Scientist: The target is the hydrogenase maturation factor HypA from Bacillota: MHELSIMVDVLDTALRVAEQNGGKKVTKITLKIGLMSGIMPEYVQSFFDVISKDSIAKGAEIIIEPDPAVFICRKCGEKTTYEVLGPEYVCEDCGSAALRMLSGHGFQIVNVGII

The starting minibinder is: VRRSRQVLFEADDPDRVRLILDYEQVRDERGRLVDEARLSLEQEGFEVSIELPGFRPDEELVRRAREIAEREGAEAALAYIVAERRRQ

Predicted starting complex, target first:
């Protein structure tokens, strides 16, 4: 459900960008999706195709830029980067579970391609 | 065969703004050389890319776009190029 509302916001942004820049069609949208965002990137194109079908963004290609998760250990200060979801997250140096996420939780529209 | 990248405007203060015009000749599926241009405006971590198929920018257009960007800003130069494409 949150993915659908986020994709509606993406569509609205893309349509506004196209209108403001004289575009006749949205051809491409590039999204930066954090590993820890809760958004499943493999479903994004399908969701977008459904909501965009009656707009000038119909058929636009969604390009995913992954945003890895970076954690810092609150106990020893070492950083760990994860590029895939795992079952557990602990400090690789000291084994502590006291981690703070520095990046990888966000969602951002980084490019809109029009014609 | 032909290819160019023209930075029409670039500023980093207070925020990064960059307007770039890319051009290349590519072969289509039938082997014909066709012109492909793309105009990209980046500002505040966001980019809009405008495809300009069949458009071949000349040096006068580039010069005028740069003058407009310096005088009126990158958005005005983008609008100028889009308008020039539509007159073709």
């Amino acid at each position: 459900m949150h993915e659908l509302s986020i994709m509606v916001d993406v569509l609205d942004t893309a349509l506004r960008v196209a209108e403001q820049n004289g575009g006749k069609k949205v051809t491409k949208i590039t999204l930066k999706i954090g590993l820890m965002s809760g958004i499943m990137p493999e479903y994004v194109q399908s969701f977008f195709d459904v909501i965009s079908k009656d707009s000038i963004a119909k058929g636009a290609e969604i390009i995913i830029e992954p945003d890895p998760a970076v954690f810092i250990c609150r106990k020893c200060g070492e950083k760990t980067t994860y590029e895939v979801l795992g079952p557990e997250y602990v400090c690789e140096d000291c084994g502590s579970a006291a981690l703070r996420m520095l990046s990888g939780h966000g969602f951002q529209i980084v490019n809109v391609g029009i014609i | 065969v032909r290819r160019s990248r023209q930075v029409l405007f670039e500023a980093d203060d207070p925020d990064r703004v960059r307007l770039i015009l890319d051009y290349e000749q590519v072969r289509d599926e039938r082997g014909r050389l066709v012109d492909e241009a793309r105009l990209s405006l980046e500002q505040e971590g966001f980019e809009v890319s405008i495809e300009l198929p069949g458009f071949r920018p000349d040096e006068e257009l580039v010069r005028r776009a740069r003058e407009i960007a310096e005088r009126e800003g990158a958005e005005a130069a983008l609008a100028y190029i889009v308008a020039e494409r539509r007159r073709q």

Colleague: All structures and effects on binding here are computed predictions, not measurements.

Scientist: What does V17N do in the binder's second strand?

Colleague: The binder's Val17 has no steady contact with HypA. The variant ranks lower than the parent sequence. Asn17 makes no steady contact either, and binder Pro53 loses its packing against target Ile115. The local contacts don't explain this.

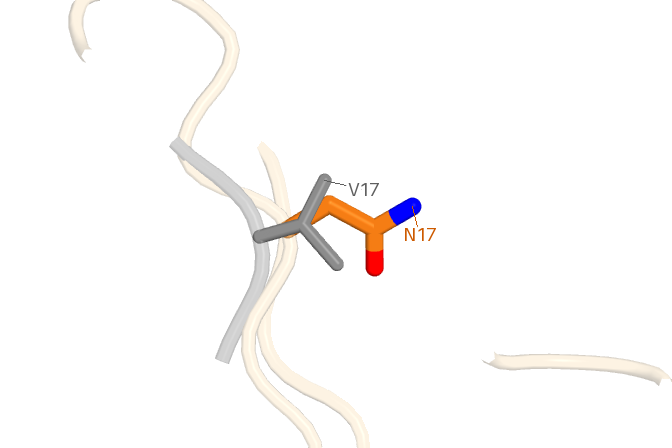
V17N, with the old side chain gray and the new one orange; target residues, blue in other close-ups, are too distant to appear. Here and below, any dashes link polar atoms that lie close in one sampled model; some don't hold up in repeat predictions, and the text doesn't count them.

Scientist: What about S49L with I50D, in the fourth strand?

Colleague: Ser49 hydrogen-bonds to target Asn111 and pairs its backbone with Val112 and Ile114, while Ile50 rests against Ile114. This variant scores far below the parent sequence and cannot be placed reliably on HypA. Losing a hydroxyl or putting a charge beside Ile114 could each be responsible.

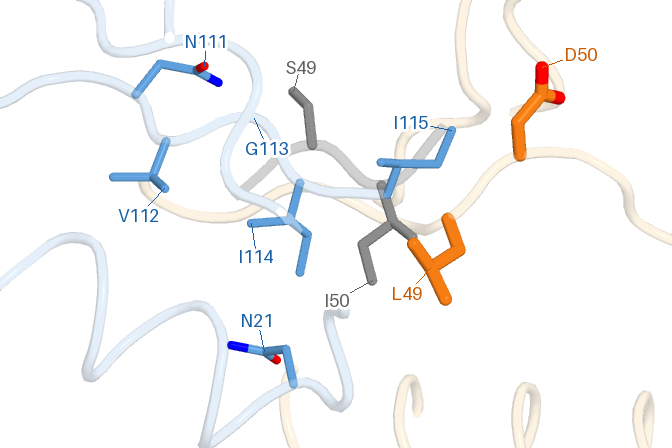
S49L and I50D laid onto the parent pose, near target Asn111, Val112 and Ile114.

Scientist: And V48L, S49E and L78Y together?

Colleague: Val48 sits against target Val17 and Ile114, Ser49 bonds to the target strand, and Leu78, in the second helix, grazes target Asn21. The combination comes out far behind in the prediction, with no dependable binding arrangement. All three side chains grow, so crowding is plausible, but none can be singled out.

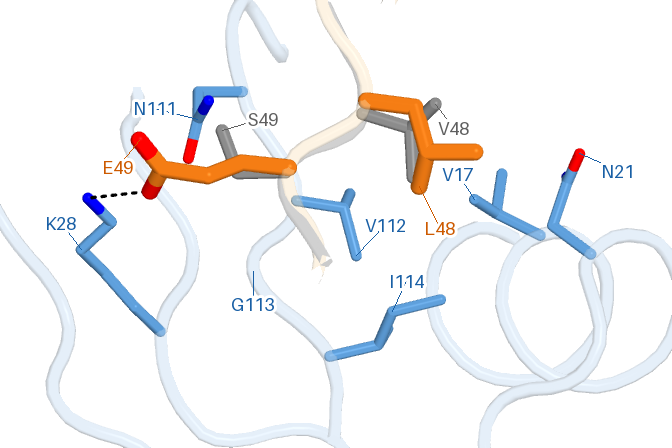
V48L and S49E with target Val17, Asn111 and Ile114.

Scientist: Suppose the mutations are V48Q, S49V and P53T.

Colleague: Besides the Val48 and Ser49 contacts, that involves Pro53, which leans on target Ile115. The variant ranks far lower, and its placement is uncertain. Two nonpolar contact residues become polar and a hydroxyl disappears, any of which might matter.

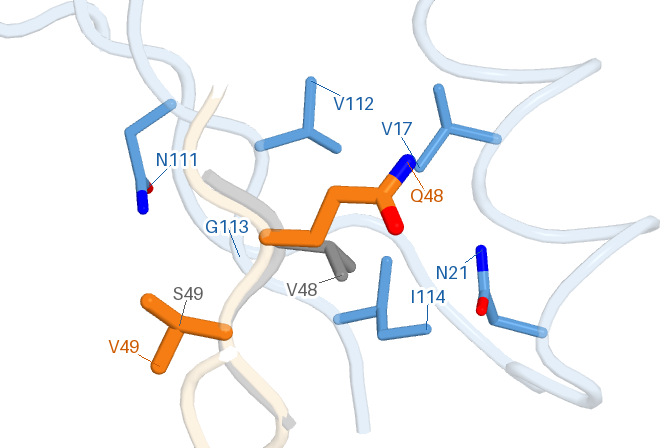
V48Q and S49V laid onto the parent pose, near target Val17, Asn111 and Ile114.

Scientist: How does F46E with R86T fare?

Colleague: Phe46 covers target Val17 and the stretch from Ile109 to Val112. Arg86, in the second helix, hydrogen-bonds to the backbone of target Gly22. The pair is predicted to destabilize the complex greatly, leaving no trustworthy pose. I suspect the carboxylate on a hydrophobic patch, though that mutation isn't isolated.

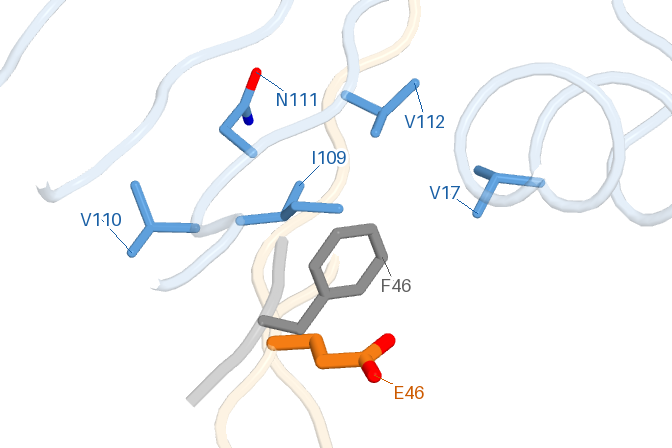
F46E laid onto the parent pose, near target Val17, Ile109 and Val112.

Scientist: What happens with E47L alone?

Colleague: Glu47 pairs its backbone with target Val110 and Val112 and hydrogen-bonds to Asn111. The variant scores far below the parent sequence, without a convincing docking position. Leucine offers the same backbone groups, so the missing polar side chain is the likely cause.

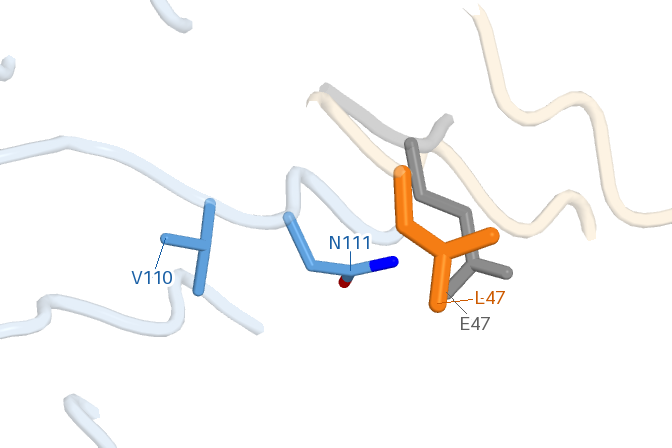
E47L laid onto the parent pose, beside target Val110 and Asn111.

Scientist: And F46T with E47H?

Colleague: These replace the ring lying over target Val17 and Ile109 and the glutamate bonded to Asn111. The variant is expected to be a much weaker binder, and its position is unresolved. Threonine may cover too little surface, and histidine may not reproduce glutamate's hydrogen bonding.

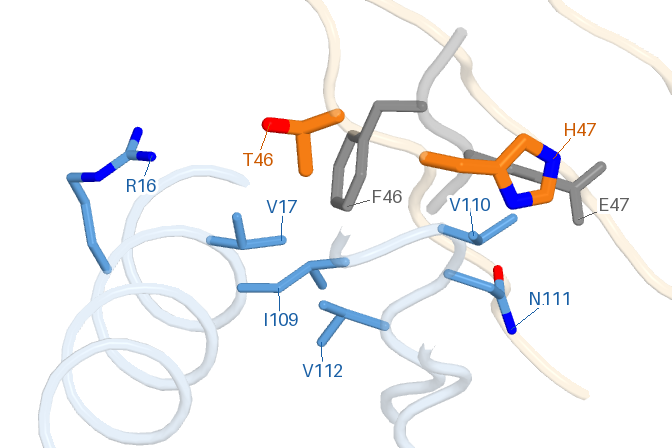
F46T and E47H with target Val17, Ile109 and Asn111.

Scientist: What does V48D do by itself?

Colleague: Val48 nestles against target Val17 and Ile114. With aspartate there, the design ranks far lower and has no reliable pose. Burying a charge against those hydrocarbon side chains probably costs too much, since they cannot replace the water it sheds.

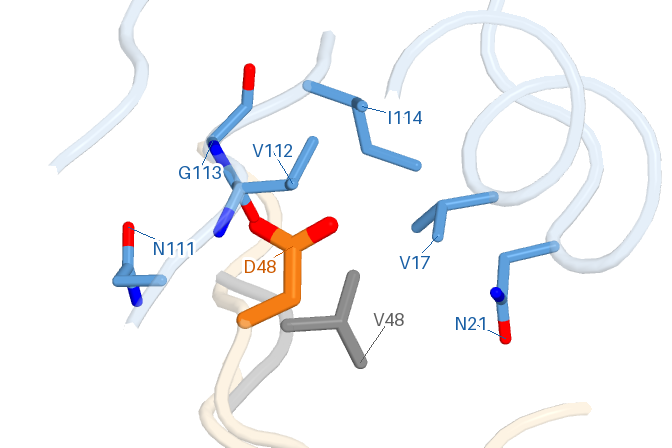
V48D laid onto the parent pose, near target Val17, Asn21 and Ile114.

Scientist: How about F46Y?

Colleague: Phe46 lies where the target helix carrying Val17 meets the strand carrying Ile109. Tyrosine comes out far behind, with no credible placement. Only a hydroxyl is added, which suggests the site lacks either room or a hydrogen-bond partner for it.

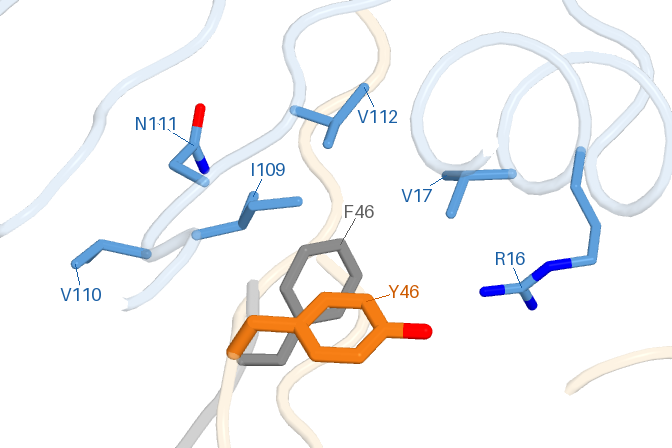
F46Y with target Arg16, Val17, Ile109 and Val112.

Scientist: What about E44R with S49T?

Colleague: Glu44, in a loop, has no steady target contact, while Ser49 bonds to target Asn111, Val112 and Ile114. This variant ranks higher and becomes the parent sequence. Thr49 keeps those bonds, and Arg44 finds no lasting partner. Threonine retains a hydroxyl and favors strands, which may help, but the charge reversal at position 44 could also contribute.

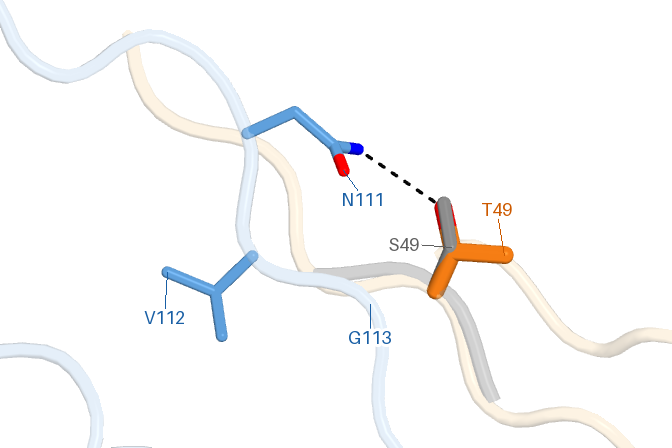
S49T with target Asn111, Val112 and Gly113.

Scientist: On that parent sequence, what does G45T do?

Colleague: Gly45, in the loop before the fourth strand, lightly contacts target Gln108. The mutation is predicted to destabilize the complex severely, and no clear pose emerges. Glycine may allow a backbone turn that threonine cannot easily adopt.

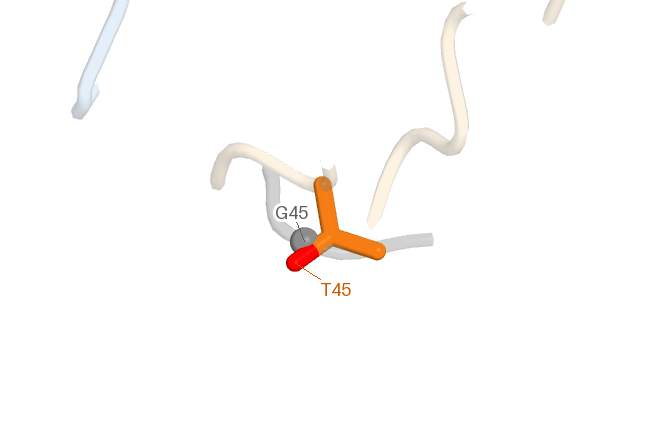
G45T, with no target residue near enough to be drawn.

Scientist: And R86D?

Colleague: Arg86 hydrogen-bonds to the backbone of target Gly22. The variant scores above the parent sequence, so R86D is carried forward. Asp86 loses that bond and makes no steady contact, so contacts don't explain the gain. A negative charge may suit the nearby target Lys24 better than a positive one.

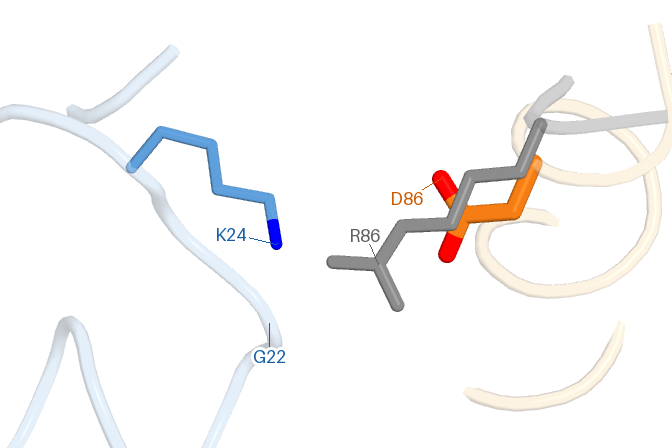
R86D with target Gly22 and Lys24.

Scientist: What comes of I50V with E51Y?

Colleague: Ile50 touches target Ile114, while Glu51 pairs its backbone with Ile114 and lies against Ile115. The variant ranks about level, so the parent sequence stays. Both new residues retain those contacts, and Tyr51 also reaches target Gly113, but binder Pro53 loses Ile115. The gains and losses may cancel.

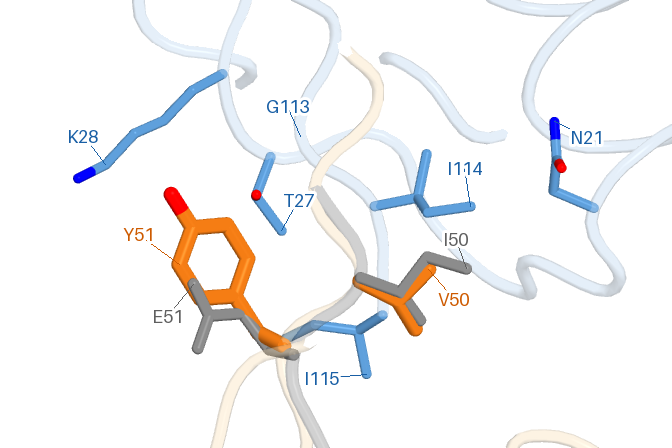
I50V and E51Y with target Gly113, Ile114 and Ile115.

Scientist: And E51Y alone?

Colleague: This replaces the same glutamate beside target Ile114 and Ile115, leaving Ile50 in place. It ranks lower than the parent sequence. Tyr51 again reaches Gly113, and Pro53 again loses its contact, perhaps displaced by the ring. Val50 apparently offsets tyrosine's cost in the previous variant, though the contacts don't show how.

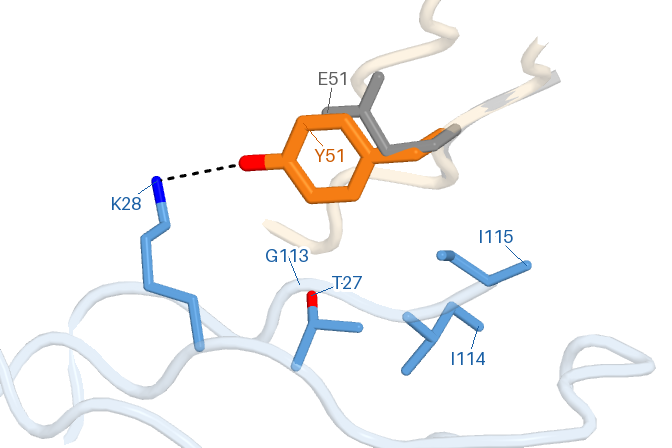
E51Y with target Thr27, Gly113 and Ile115.

Scientist: How does E47F with I50L compare?

Colleague: Glu47 bonds to and lies against target Asn111, and Ile50 contacts Ile114. The pair comes out far behind in the prediction. Phe47 keeps the backbone pairing but loses the side-chain bond to Asn111, Leu50 touches Ile114 and Ile115, and binder Gly45 loses a backbone bond to target Gln108. As with E47L, losing glutamate's hydrogen bond is a plausible cause.

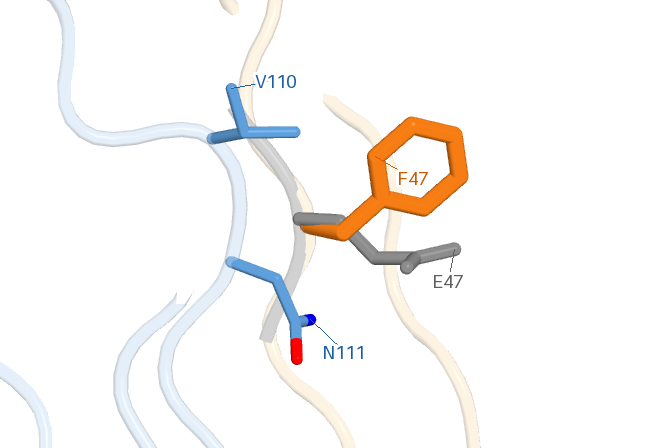
E47F with target Val110 and Asn111.

Scientist: What about P14G, F46V and I50Y?

Colleague: Pro14 is a loop residue without steady target contact, Phe46 covers the patch around target Ile109, and Ile50 meets Ile114. The variant is expected to be a much weaker binder. Gly14 gains no contact, and Val46 only skims the target strand. Tyr50 bonds to the backbone of target Gly22 and touches Gly23, Ile114 and Ile115, while binder Gly45 loses its bond and Pro53 its packing. Valine may be too short, though the other mutations could share the blame.

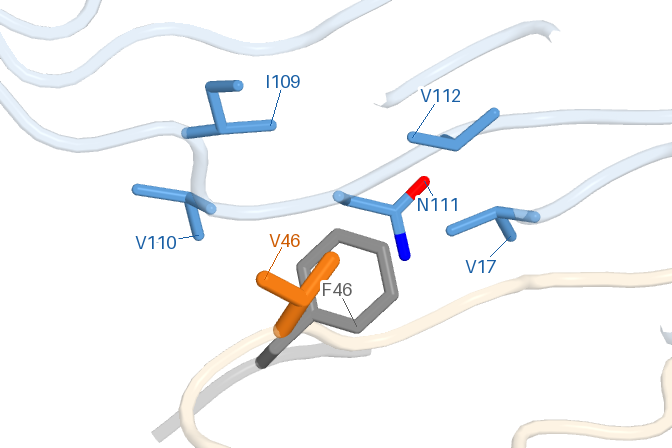
F46V with target Ile109, Val110 and Val112.

Scientist: And R38N, F46M and I50L?

Colleague: Arg38, in the third strand, has no steady target contact. Phe46 spans target Val17 and Ile109 through Val112, and Ile50 rests on Ile114. This variant comes out ahead and becomes the parent sequence. Met46 fits against target Thr13 and Ile109, Leu50 reaches Ile114 and Ile115, and binder Glu51 gains a hydrogen bond to target Thr27. Asn38 makes no steady contact. Flexible, nonpolar methionine and leucine's wider contact may both help, but no mutation earns the credit alone.

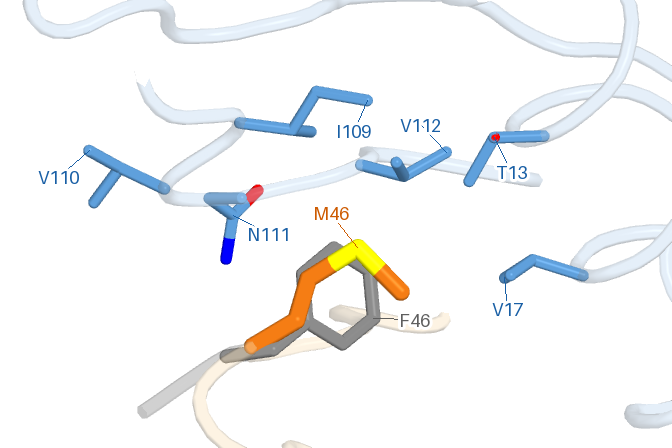
F46M with target Thr13, Val17 and Ile109.

Scientist: Which design is best overall?

Colleague: That one, which carries R38N, E44R, F46M, S49T, I50L and R86D and ranks far higher than the start: VRRSRQVLFEADDPDRVRLILDYEQVRDERGRLVDEANLSLEQRGMEVTLELPGFRPDEELVRRAREIAEREGAEAALAYIVAERDRQ

Its interface is confidently predicted. In the binder's second helix, Leu78 rests on target Asn21, Arg85 bonds to the backbone of Gly22, and Asp86 now forms a salt bridge with target Lys24, perhaps easing the repulsion between that lysine and Arg85.

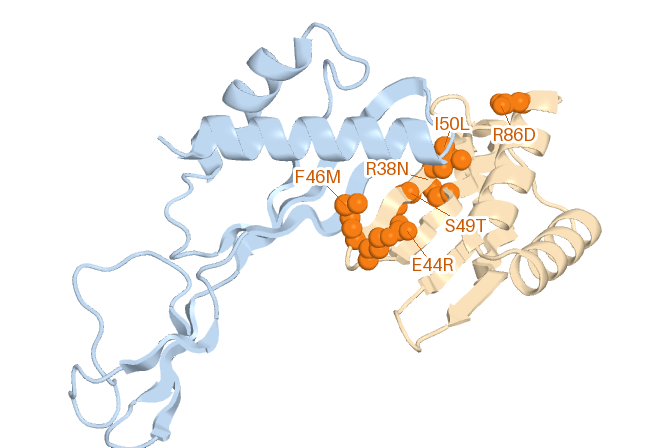
The final complex, with the target pale blue, the binder pale orange and the changed side chains as orange spheres.

Scientist: So what does HypA want from a binder?

Colleague: The predictions favor a binder strand that pairs with the backbone of target Val110, Val112 and Ile114 through positions 47, 49 and 51. Those positions do best with polar side chains: glutamate at 47 and a small hydroxyl-bearing residue at 49 for target Asn111, and glutamate at 51 for Thr27. The alternating positions favor nonpolar ones, with Met46, Val48 and Leu50 covering target Thr13, Ile109, Val17 and Ile114. Glycine at 45, proline at 53 and a negative charge near target Lys24 complete the preferred pattern.

The predictions disfavor charge at 48, tyrosine at 46, tyrosine alone at 51, hydrophobic replacements at 47 and threonine at 45. Short or charged residues at 46, aspartate at 50 and loss of the hydroxyl at 49 also look risky, although that evidence comes only from combined mutations.